The target is a MarR family transcriptional regulator from Kribbella.

Target sequence: MFGNLTFALAMVGGSARARVDEVLSEYGIGIRGLGVLAHIAAEPDLSYSALARRSNVTVQTMTASIKTLQNGGFIAPRDPTRAGRAARLLLTPHGARTLAAVDEAVAGMSDTWLSLEAEERGTLAALLGKILRATVERAS

Starting nanobody, numbered sequentially along its chain: QVQLQESGGGLVQAGGSLRLSCAASGSNYTFHTITWYRQAPGKQREWVATMDKYGKIEYASSVEGRFTLSRDNAKNTVYLQMNSLKPEDTAVYYCNLGYFILGYWGQGTQVTVSS

In silico complex, binder last:
């Protein structure tokens, strides 16, 4: 149908995104918010700029995402007296419980919708990882 | 910051065995997706084996029956036992540790199997 790889990725990516959004719809966060929570869980005390770099977005975009997550009660600064971009961020108990619940829900998702064999899924994952690493390196 | 270190590679004669390790440091979370890949010179990175968070393991057909993937959650370490090694197993072996949508890669360890 499409011989262009970028369009093929857009079509398949849309299907993948819809499946992720369906799972996340019950937890009050979107895929970007999930990514931020996961980064904070993996490396507590990340700065806004470090989070933005890991997420491949601008610091301004990350600041807006953090504000939304703080307003939702998912994250808070480690030191309440250090606000704004200087703050270091932690998951709240609500954020940690939400991340754990989403982790279980995502683990229940099946990759069978891809209709690929295990070796093909492994190869695809490696190629996607290579693409993502290149994107992060270019943005930094 | 999370750091991965592969080890256990080396030179071995065909029919021999090696045990690769992948140790994670700089994080106190338990990873739940473990994948080994390998890359021979001039070739694409090839999938070898995956263990999911529930302990289900899949192997590439080229290594099934010869390689065994295991993990030690207390040590935050993953093992790939490689038996009956063949010259075509020669490659740099990489581990990938997953936490949710995040993936971490090591620097790789060289395995060379002489005939």
């Amino acid at each position: 149908m499409f011989g262009n790889l970028t369009f093929a990725l857009a079509m398949v990516g849309g299907s993948a995104r819809a499946r992720v959004d369906e799972v996340l719809s019950e937890y009050g966060i979107g895929i970007r918010g999930l990514g931020v929570l996961a980064h904070i869980a993996a490396e507590p005390d990340l700065s806004y700029s470090a989070l933005a770099r890991r997420s491949n977005v601008t610091v301004q975009t990350m600041t807006a995402s953090i504000k939304t997550l703080q307003n939702g009660g998912f994250i808070a600064p480690r030191d309440p007296t250090r606000a704004g971009r200087a703050a270091r961020l932690l998951l709240t108990p609500h954020g940690a419980r939400t991340l754990a619940a989403v982790d279980e829900a995502v683990a229940g998702m099946s990759d069978t919708w891809l209709s690929l064999e295990a070796e093909e899924r492994g190869t695809l994952a490696a190629l996607l990882g290579k693409i993502l690493r290149a994107t992060v390196e270019r943005a930094s | 910051q999370v750091q991965l270190q592969e080890s256990g590679g080396g030179l071995v004669q065909a029919g021999g065995s090696l045990r690769l390790s992948c140790a994670a440091s700089g994080s106190n979370y338990t990873f739940h997706t473990i994948t080994w890949y390998r890359q021979a010179p001039g070739k694409q990175r090839e999938w070898v084996a995956t263990m999911d968070k529930y302990g289900k393991i899949e192997y590439a057909s080229s290594v099934e029956g010869r390689f065994t993937l295991s993990r030690d959650n207390a040590k935050n370490t993953v093992y790939l036992q490689m038996n009956s090694l063949k010259p075509e197993d020669t490659a740099v072996y990489y581990c990938n540790l997953g936490y949710f949508i995040l993936g971490y890669w090591g620097q790789g360890t060289q395995v060379t199997v002489s005939s």

All structures and binding outcomes here are computed predictions, and nothing has been measured.

## Step 1: His32Lys/Phe100Arg

In the binder, CDR1 His32 hydrogen-bonds to target Asp103, and CDR3 Phe100 rests against target Leu34, Ala38, Leu99, Val102 and Asp103. With His32Lys/Phe100Arg, the binder is predicted to bind much less tightly. No reliable binding arrangement emerges. Burying arginine's charge in a mostly hydrophobic patch is a likely cost, though Lys32 may contribute.

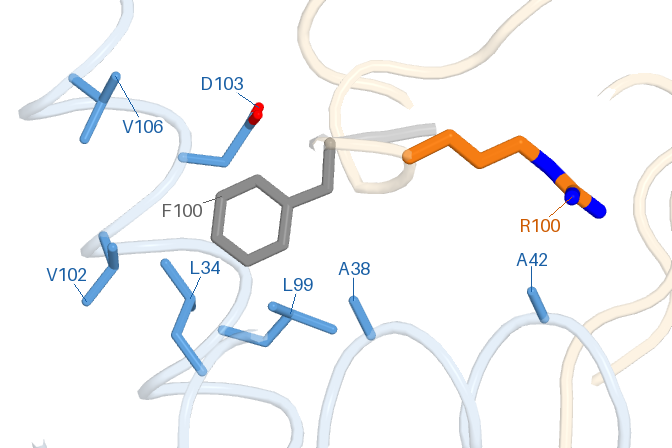
Phe100Arg near target Leu34, Ala38 and Leu99, with the old side chain gray, the new one orange and target residues blue. These views use one predicted model apiece and draw its polar contacts as dashes; the description keeps to bonds found in a majority of the models.

## Step 2: Ile101Tyr/Leu102His

In CDR3, Ile101 grazes target Gly35, and Leu102 lies against target Ala38 and His39. Ile101Tyr/Leu102His makes predicted binding weaker. Tyr101 packs against target Gly35, while His102 hydrogen-bonds to target His39 but leaves Ala38. The new bond may not repay the cost of stripping water from these more polar rings.

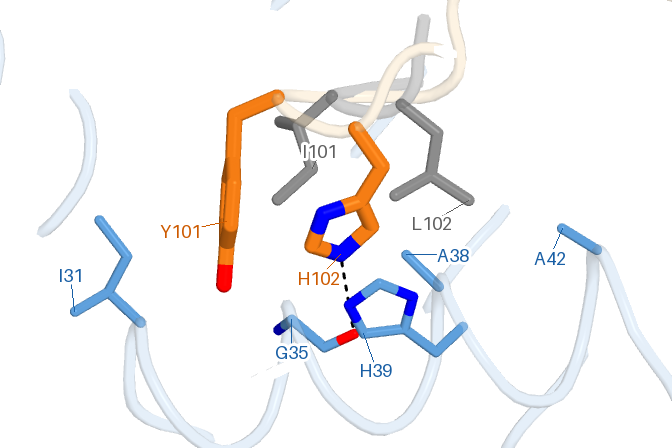
Leu102His and Ile101Tyr beside target Gly35, Ala38 and His39.

## Step 3: Phe100Trp/Ile101Gly

Binder Phe100 occupies the patch around target Leu34 and Leu99, with Ile101 just reaching target Gly35. The modelled interface after Phe100Trp/Ile101Gly is plausibly far less stable. The binder cannot be placed with confidence. Tryptophan may be too large for the patch, and glycine may loosen the loop.

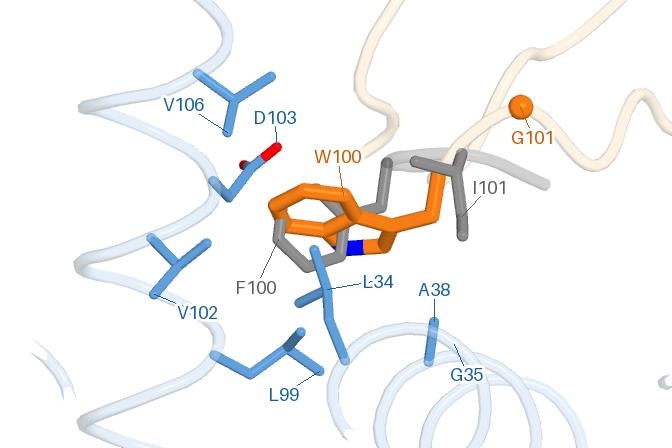
Phe100Trp and Ile101Gly with target Leu34, Gly35 and Leu99.

## Step 4: Tyr54Glu/Phe100Leu

CDR2 Tyr54 hydrogen-bonds to target Glu104 and touches Ala107, while binder Phe100 covers the hydrophobic patch. With Tyr54Glu/Phe100Leu, the binder is expected to hold the target less tightly. Glu54 has no lasting contact, and Leu100 keeps only target Leu99 and Asp103. An acid near target Glu104 is probably unwelcome, although its effect cannot be separated from the reduced packing.

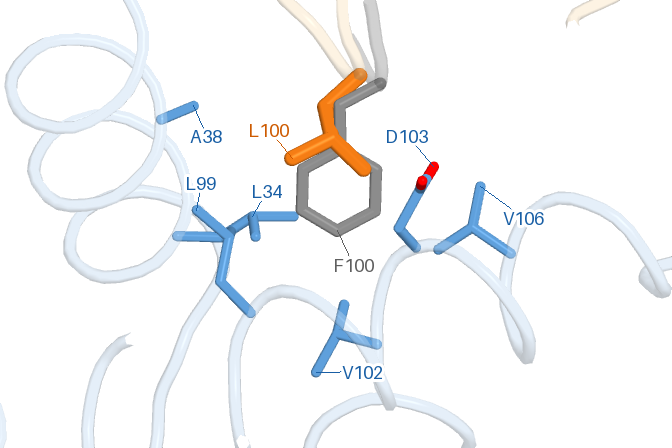
Phe100Leu among target Leu34, Ala38, Leu99 and Asp103.

## Step 5: Ile101Phe/Leu102Thr

Binder Ile101 skims target Gly35, and binder Leu102 meets target Ala38 and His39. Ile101Phe/Leu102Thr leaves predicted binding about the same, so the parent sequence stays. Phe101 spreads over target Ile31, Leu34 and Gly35, and Tyr104 gains a hydrogen bond to target Glu43. Thr102 hardly reaches target His39, however, and Phe100 loses target Val102. Gains and losses may cancel.

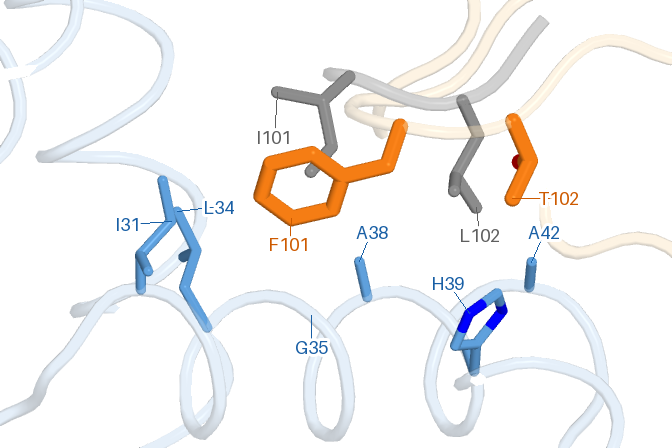
Ile101Phe and Leu102Thr along target Ile31, Leu34, Gly35 and His39.

## Step 6: Phe100Asp/Ile101Arg

Binder Phe100 sits among the target's nonpolar side chains and Asp103, with binder Ile101 at the edge of target Gly35. After Phe100Asp/Ile101Arg, the computed interface is plausibly much less stable. There is no dependable structure to inspect. Aspartate would bring a negative charge into hydrophobic surroundings beside target Asp103, a likely penalty whatever Arg101 does.

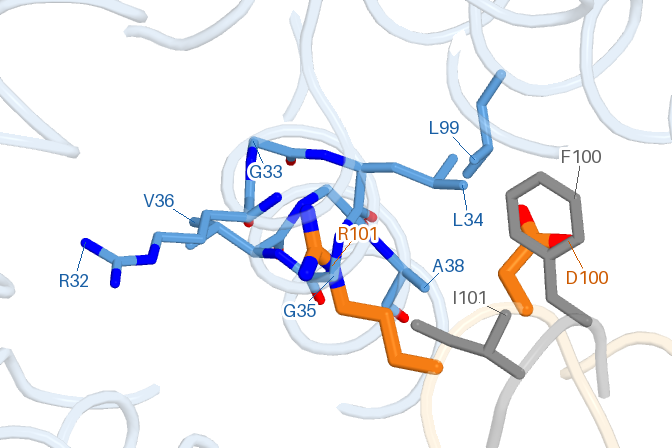
Phe100Asp and Ile101Arg overlaid on the parent's pose, near target Leu34, Gly35 and Leu99.

## Step 7: Tyr99Glu/Phe100Leu

CDR3 Tyr99 lightly brushes target Ala38, Ala41 and Leu99, beside the patch held by binder Phe100. With Tyr99Glu/Phe100Leu, the binder is predicted to bind about as tightly, and neither substitution is kept. Glu99 lies near the like charge of target Asp103, and Leu100 again touches only target Leu99 and Asp103. New packing of binder Val2 on target Glu43 and binder Tyr29 on target Ala41 may compensate. Leucine at 100 seems tolerable in this combination.

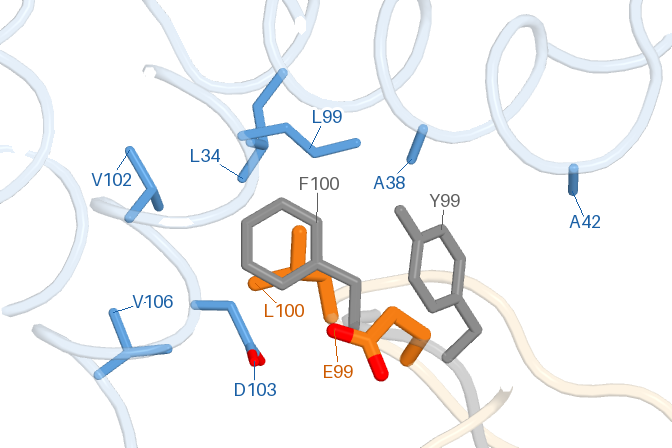
Phe100Leu and Tyr99Glu with target Ala38, Leu99 and Asp103.

## Step 8: Glu58Asp/Tyr104Lys

CDR2 Glu58 forms a salt bridge with target Arg121 and leans on Ala118, while CDR3 Tyr104 grazes target Ala42. Glu58Asp/Tyr104Lys makes predicted binding much weaker. No convincing complex forms. The shorter aspartate may fall short of target Arg121, or losing the tyrosine may unsettle CDR3.

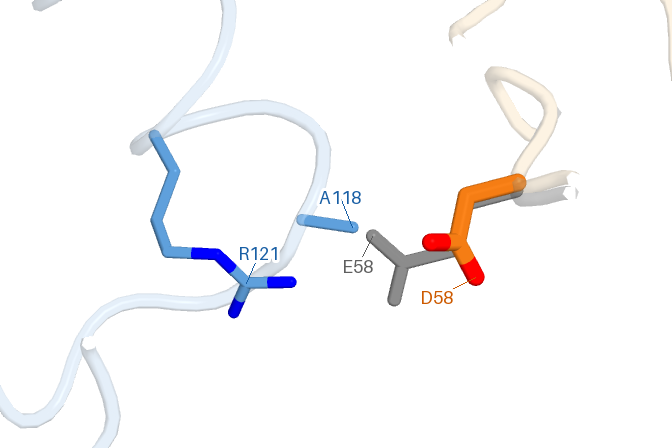
Glu58Asp overlaid on the parent's pose, beside target Ala118 and Arg121.

## Step 9: Lys53Arg/Gly103Glu

CDR2 Lys53 forms salt bridges with target Asp103 and Glu104, while CDR3 Gly103 has no regular partner. The modelled interface after Lys53Arg/Gly103Glu is plausibly more stable, and this variant becomes the parent sequence. Arg53 keeps the bridges, packs against target Asp103 and hydrogen-bonds to its backbone. Binder Glu103 makes no persistent contact, but Val2 now meets target Glu43 and Tyr99 meets target Ala42. Arginine's broad guanidinium group may suit the acidic site, though either substitution could be responsible.

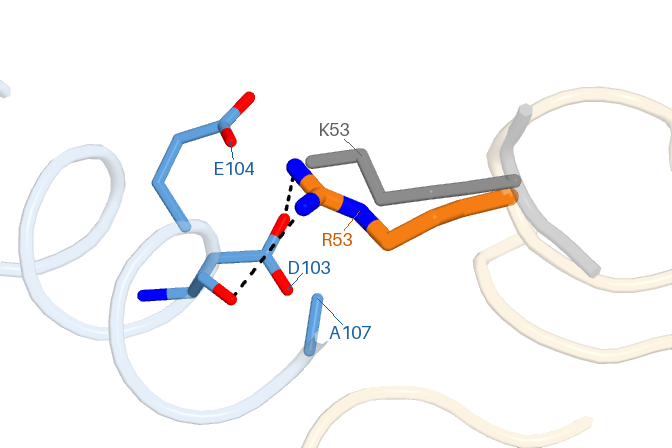
Lys53Arg facing target Asp103, Glu104 and Ala107.

## Step 10: Arg53Asn/Ile101Ala

In the new parent sequence, Arg53 engages target Asp103 and Glu104, and Ile101 rests on target Gly35. With Arg53Asn/Ile101Ala, the binder is computed to bind about as tightly, and the parent sequence stands. Asn53 hydrogen-bonds to target Asp103, while Ala101 loses contact. Binder Tyr54 shifts its hydrogen bonding to target Asp103 and the backbone of Glu104. Neutral hydrogen bonds can apparently stand in for the salt bridges.

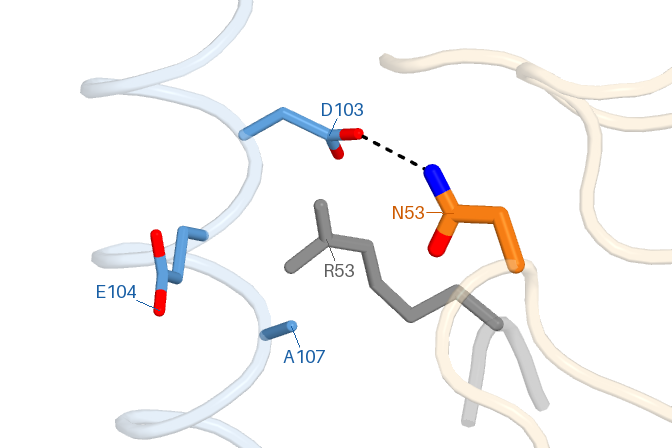
Arg53Asn beside target Asp103 and Glu104.

## Step 11: Ile101Pro/Tyr104Leu

Binder Ile101 contacts target Gly35, and binder Tyr104 only just meets target Ala42. Ile101Pro/Tyr104Leu makes predicted binding weaker. Pro101 reaches target Leu34 and Ala38, and Leu104 finds no stable partner. Binder Phe100 trades target Ala38 and Leu99 for Val106, suggesting that the altered loop pulls the ring out of place.

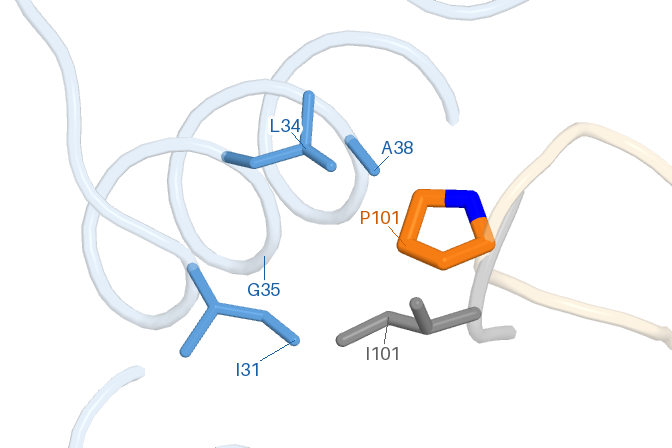
Ile101Pro near target Leu34, Gly35 and Ala38.

## Step 12: Arg53Met/Tyr104Gly

Binder Arg53 pairs with target Asp103 and Glu104, while binder Tyr104 brushes target Ala42. After Arg53Met/Tyr104Gly, the predicted interface is plausibly far less stable. The binder's placement is uncertain. Methionine offers neither arginine's charge nor asparagine's hydrogen-bond donors, and glycine may remove support that Tyr104 gives the loop.

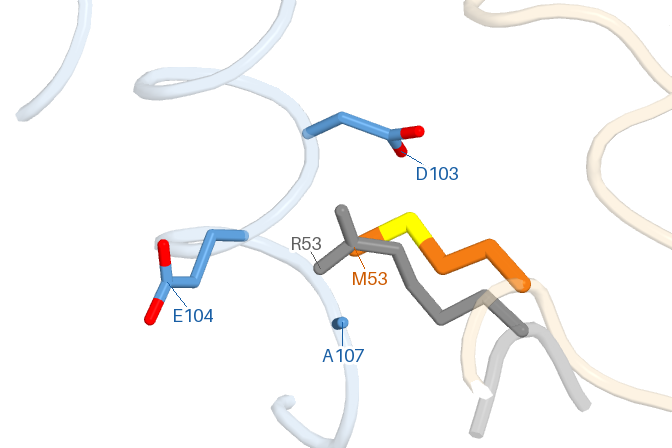
Arg53Met with target Asp103, Glu104 and Ala107.

## Step 13: Tyr99Pro/Phe100Tyr

Binder Tyr99 lies across target Ala38, Ala41 and Ala42, and binder Phe100 fills the neighbouring patch. With Tyr99Pro/Phe100Tyr, the binder is expected to bind far less tightly. No trustworthy contacts can be assigned. Proline may distort CDR3, and the added hydroxyl at 100 may be costly to bury.

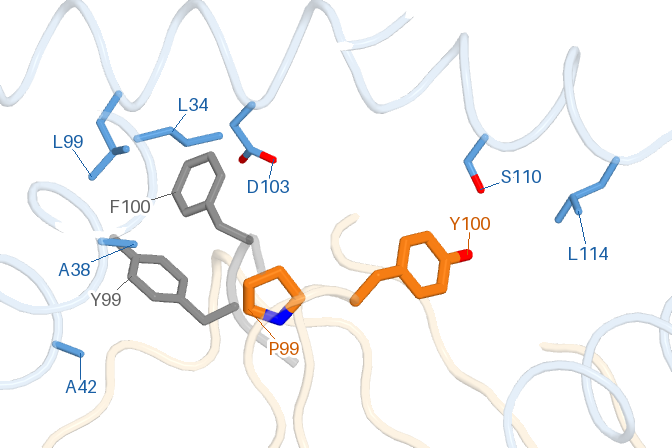
Phe100Tyr and Tyr99Pro overlaid on the parent's pose, near target Leu34, Ala38 and Leu99.

## Step 14: His32Phe/Tyr99Phe

Binder His32 now has only slight contact with target Asp103, while binder Tyr99 covers target Ala38, Ala41 and Ala42. His32Phe/Tyr99Phe makes predicted binding stronger, and both substitutions join the parent sequence. Phe32 takes up target Ala42, and Phe99 contacts target Ala38, Ala41 and Leu99. Binder Glu103 gains a salt bridge to target Arg133, and Tyr37 a hydrogen bond to the backbone of target Gly122, while Arg53 and Tyr54 lose their bonds to target Glu104. Together, the nonpolar rings probably match this alanine-rich surface better.

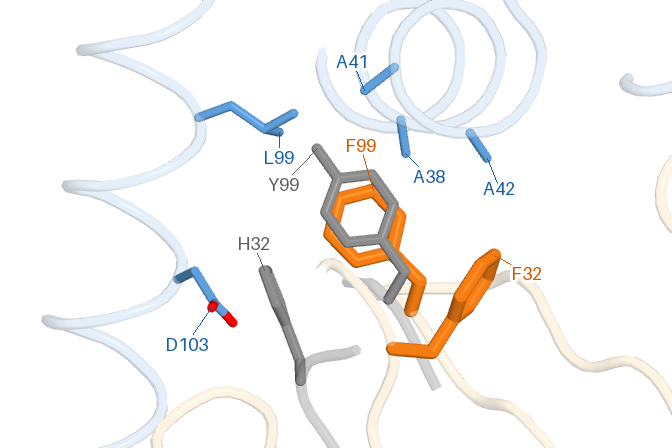
Tyr99Phe and His32Phe with target Ala38, Ala41, Ala42 and Leu99.

## Step 15: Phe99Leu/Ile101Ala

Binder Phe99 spans target Ala38, Ala41 and Leu99, and binder Ile101 skims target Gly35. The computed interface after Phe99Leu/Ile101Ala is plausibly less stable. The new leucine retains only target Ala38, and Ala101 has no steady partner. Binder Phe100 loses target Ala38, and Arg53 its salt bridge to target Asp103. Leucine may cover this surface less well than a flat ring.

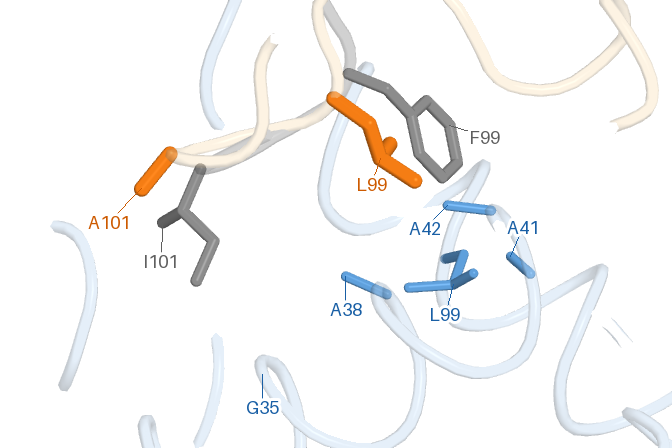
Phe99Leu and Ile101Ala near target Gly35, Ala38 and Ala41.

## Step 16: Glu58Gln/Phe99Val

Binder Glu58 touches target Ala118 and pairs with Arg121, while binder Phe99 sits on target Ala38, Ala41 and Leu99. With Glu58Gln/Phe99Val, the binder is predicted to bind less tightly. Gln58 keeps target Ala118 but forms no salt bridge, and Val99 falls out of contact. Either loss could explain the decline.

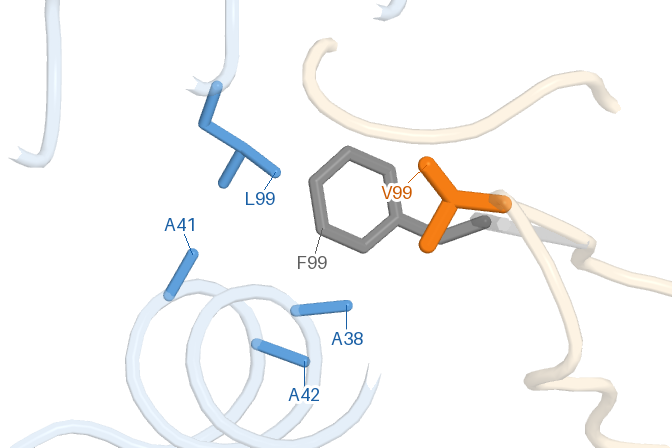
Phe99Val opposite target Ala38, Ala41 and Leu99.

## Step 17: Phe99Tyr/Ile101Ala

Binder Phe99 again starts against target Ala38, Ala41 and Leu99, with binder Ile101 grazing target Gly35. Phe99Tyr/Ile101Ala makes no clear difference to predicted binding and is not carried forward. Tyr99 keeps target Ala38, Ala101 brushes target Leu132, and Trp105 loses target Arg133. This variant differs from that of step 15 only at 99, so tyrosine outperforms leucine here. Both touch just target Ala38, so their direct contacts do not explain why.

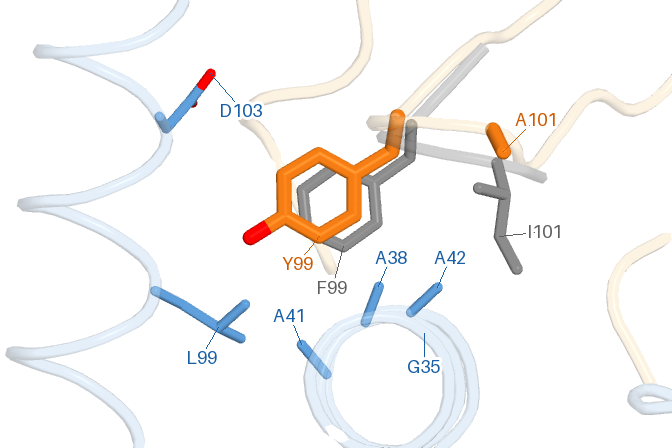
Phe99Tyr and Ile101Ala beside target Gly35, Ala38 and Leu99.

## Step 18: Phe99Ile/Leu102Tyr

Binder Phe99 contacts target Ala38, Ala41 and Leu99, and binder Leu102 contacts target Ala38 and His39. After Phe99Ile/Leu102Tyr, the modelled interface is plausibly much less stable. Ile99 holds only target Ala38. Tyr102 preserves its position's packing and adds a hydrogen bond to target His39, while Phe100 loses target Asp103. Branching at 99 and bulk at 102 may strain the loop, though the contacts hardly account for so large a drop.

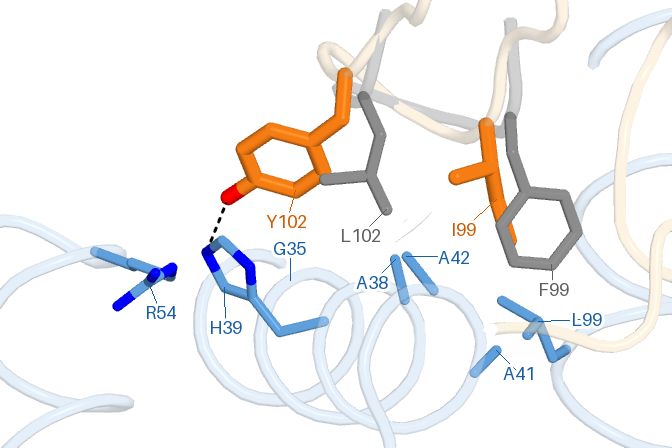
Leu102Tyr and Phe99Ile with target Ala38, His39 and Ala41.

## Final design

The best design comes from step 14 and carries His32Phe/Lys53Arg/Tyr99Phe/Gly103Glu. It is predicted to bind far better than the starting nanobody, with moderate confidence in the modelled interface.

Final sequence: QVQLQESGGGLVQAGGSLRLSCAASGSNYTFFTITWYRQAPGKQREWVATMDRYGKIEYASSVEGRFTLSRDNAKNTVYLQMNSLKPEDTAVYYCNLGFFILEYWGQGTQVTVSS

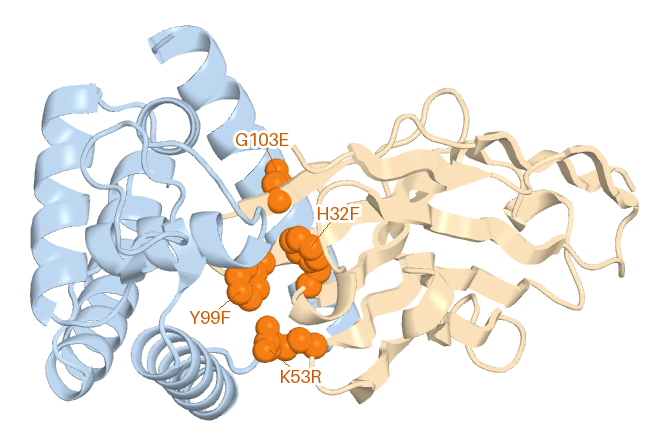
The whole final complex, with the target pale blue, the binder pale orange and side chains that differ from the start as orange spheres.

## What this target wants

The predictions favor nonpolar side chains against target Leu34, Ala38, Ala41, Ala42 and Leu99. Binder Phe100 is central: leucine is tolerated in one pairing, while variants with a charge or a larger ring there all fare far worse. Phenylalanines at binder 32 and 99 are favored together. In that setting, position 99 accepts tyrosine but does poorly in variants with aliphatic side chains, although an earlier background tolerates glutamate. Position 101 is fairly permissive, and 102 suits leucine, with histidine and tyrosine variants losing ground despite an added hydrogen bond.

Around this core, the predictions favor arginine or another hydrogen-bond donor at binder 53 facing target Asp103, and glutamates at binder 58 and 103 facing target Arg121 and Arg133. Framework Tyr37, Trp47 and Trp105 contact the target between Ala118 and Arg133, but are untested. Keeping binder Tyr104, and avoiding an acid at 54 or new prolines and glycines in CDR3, also looks prudent, though these lessons rest on paired substitutions.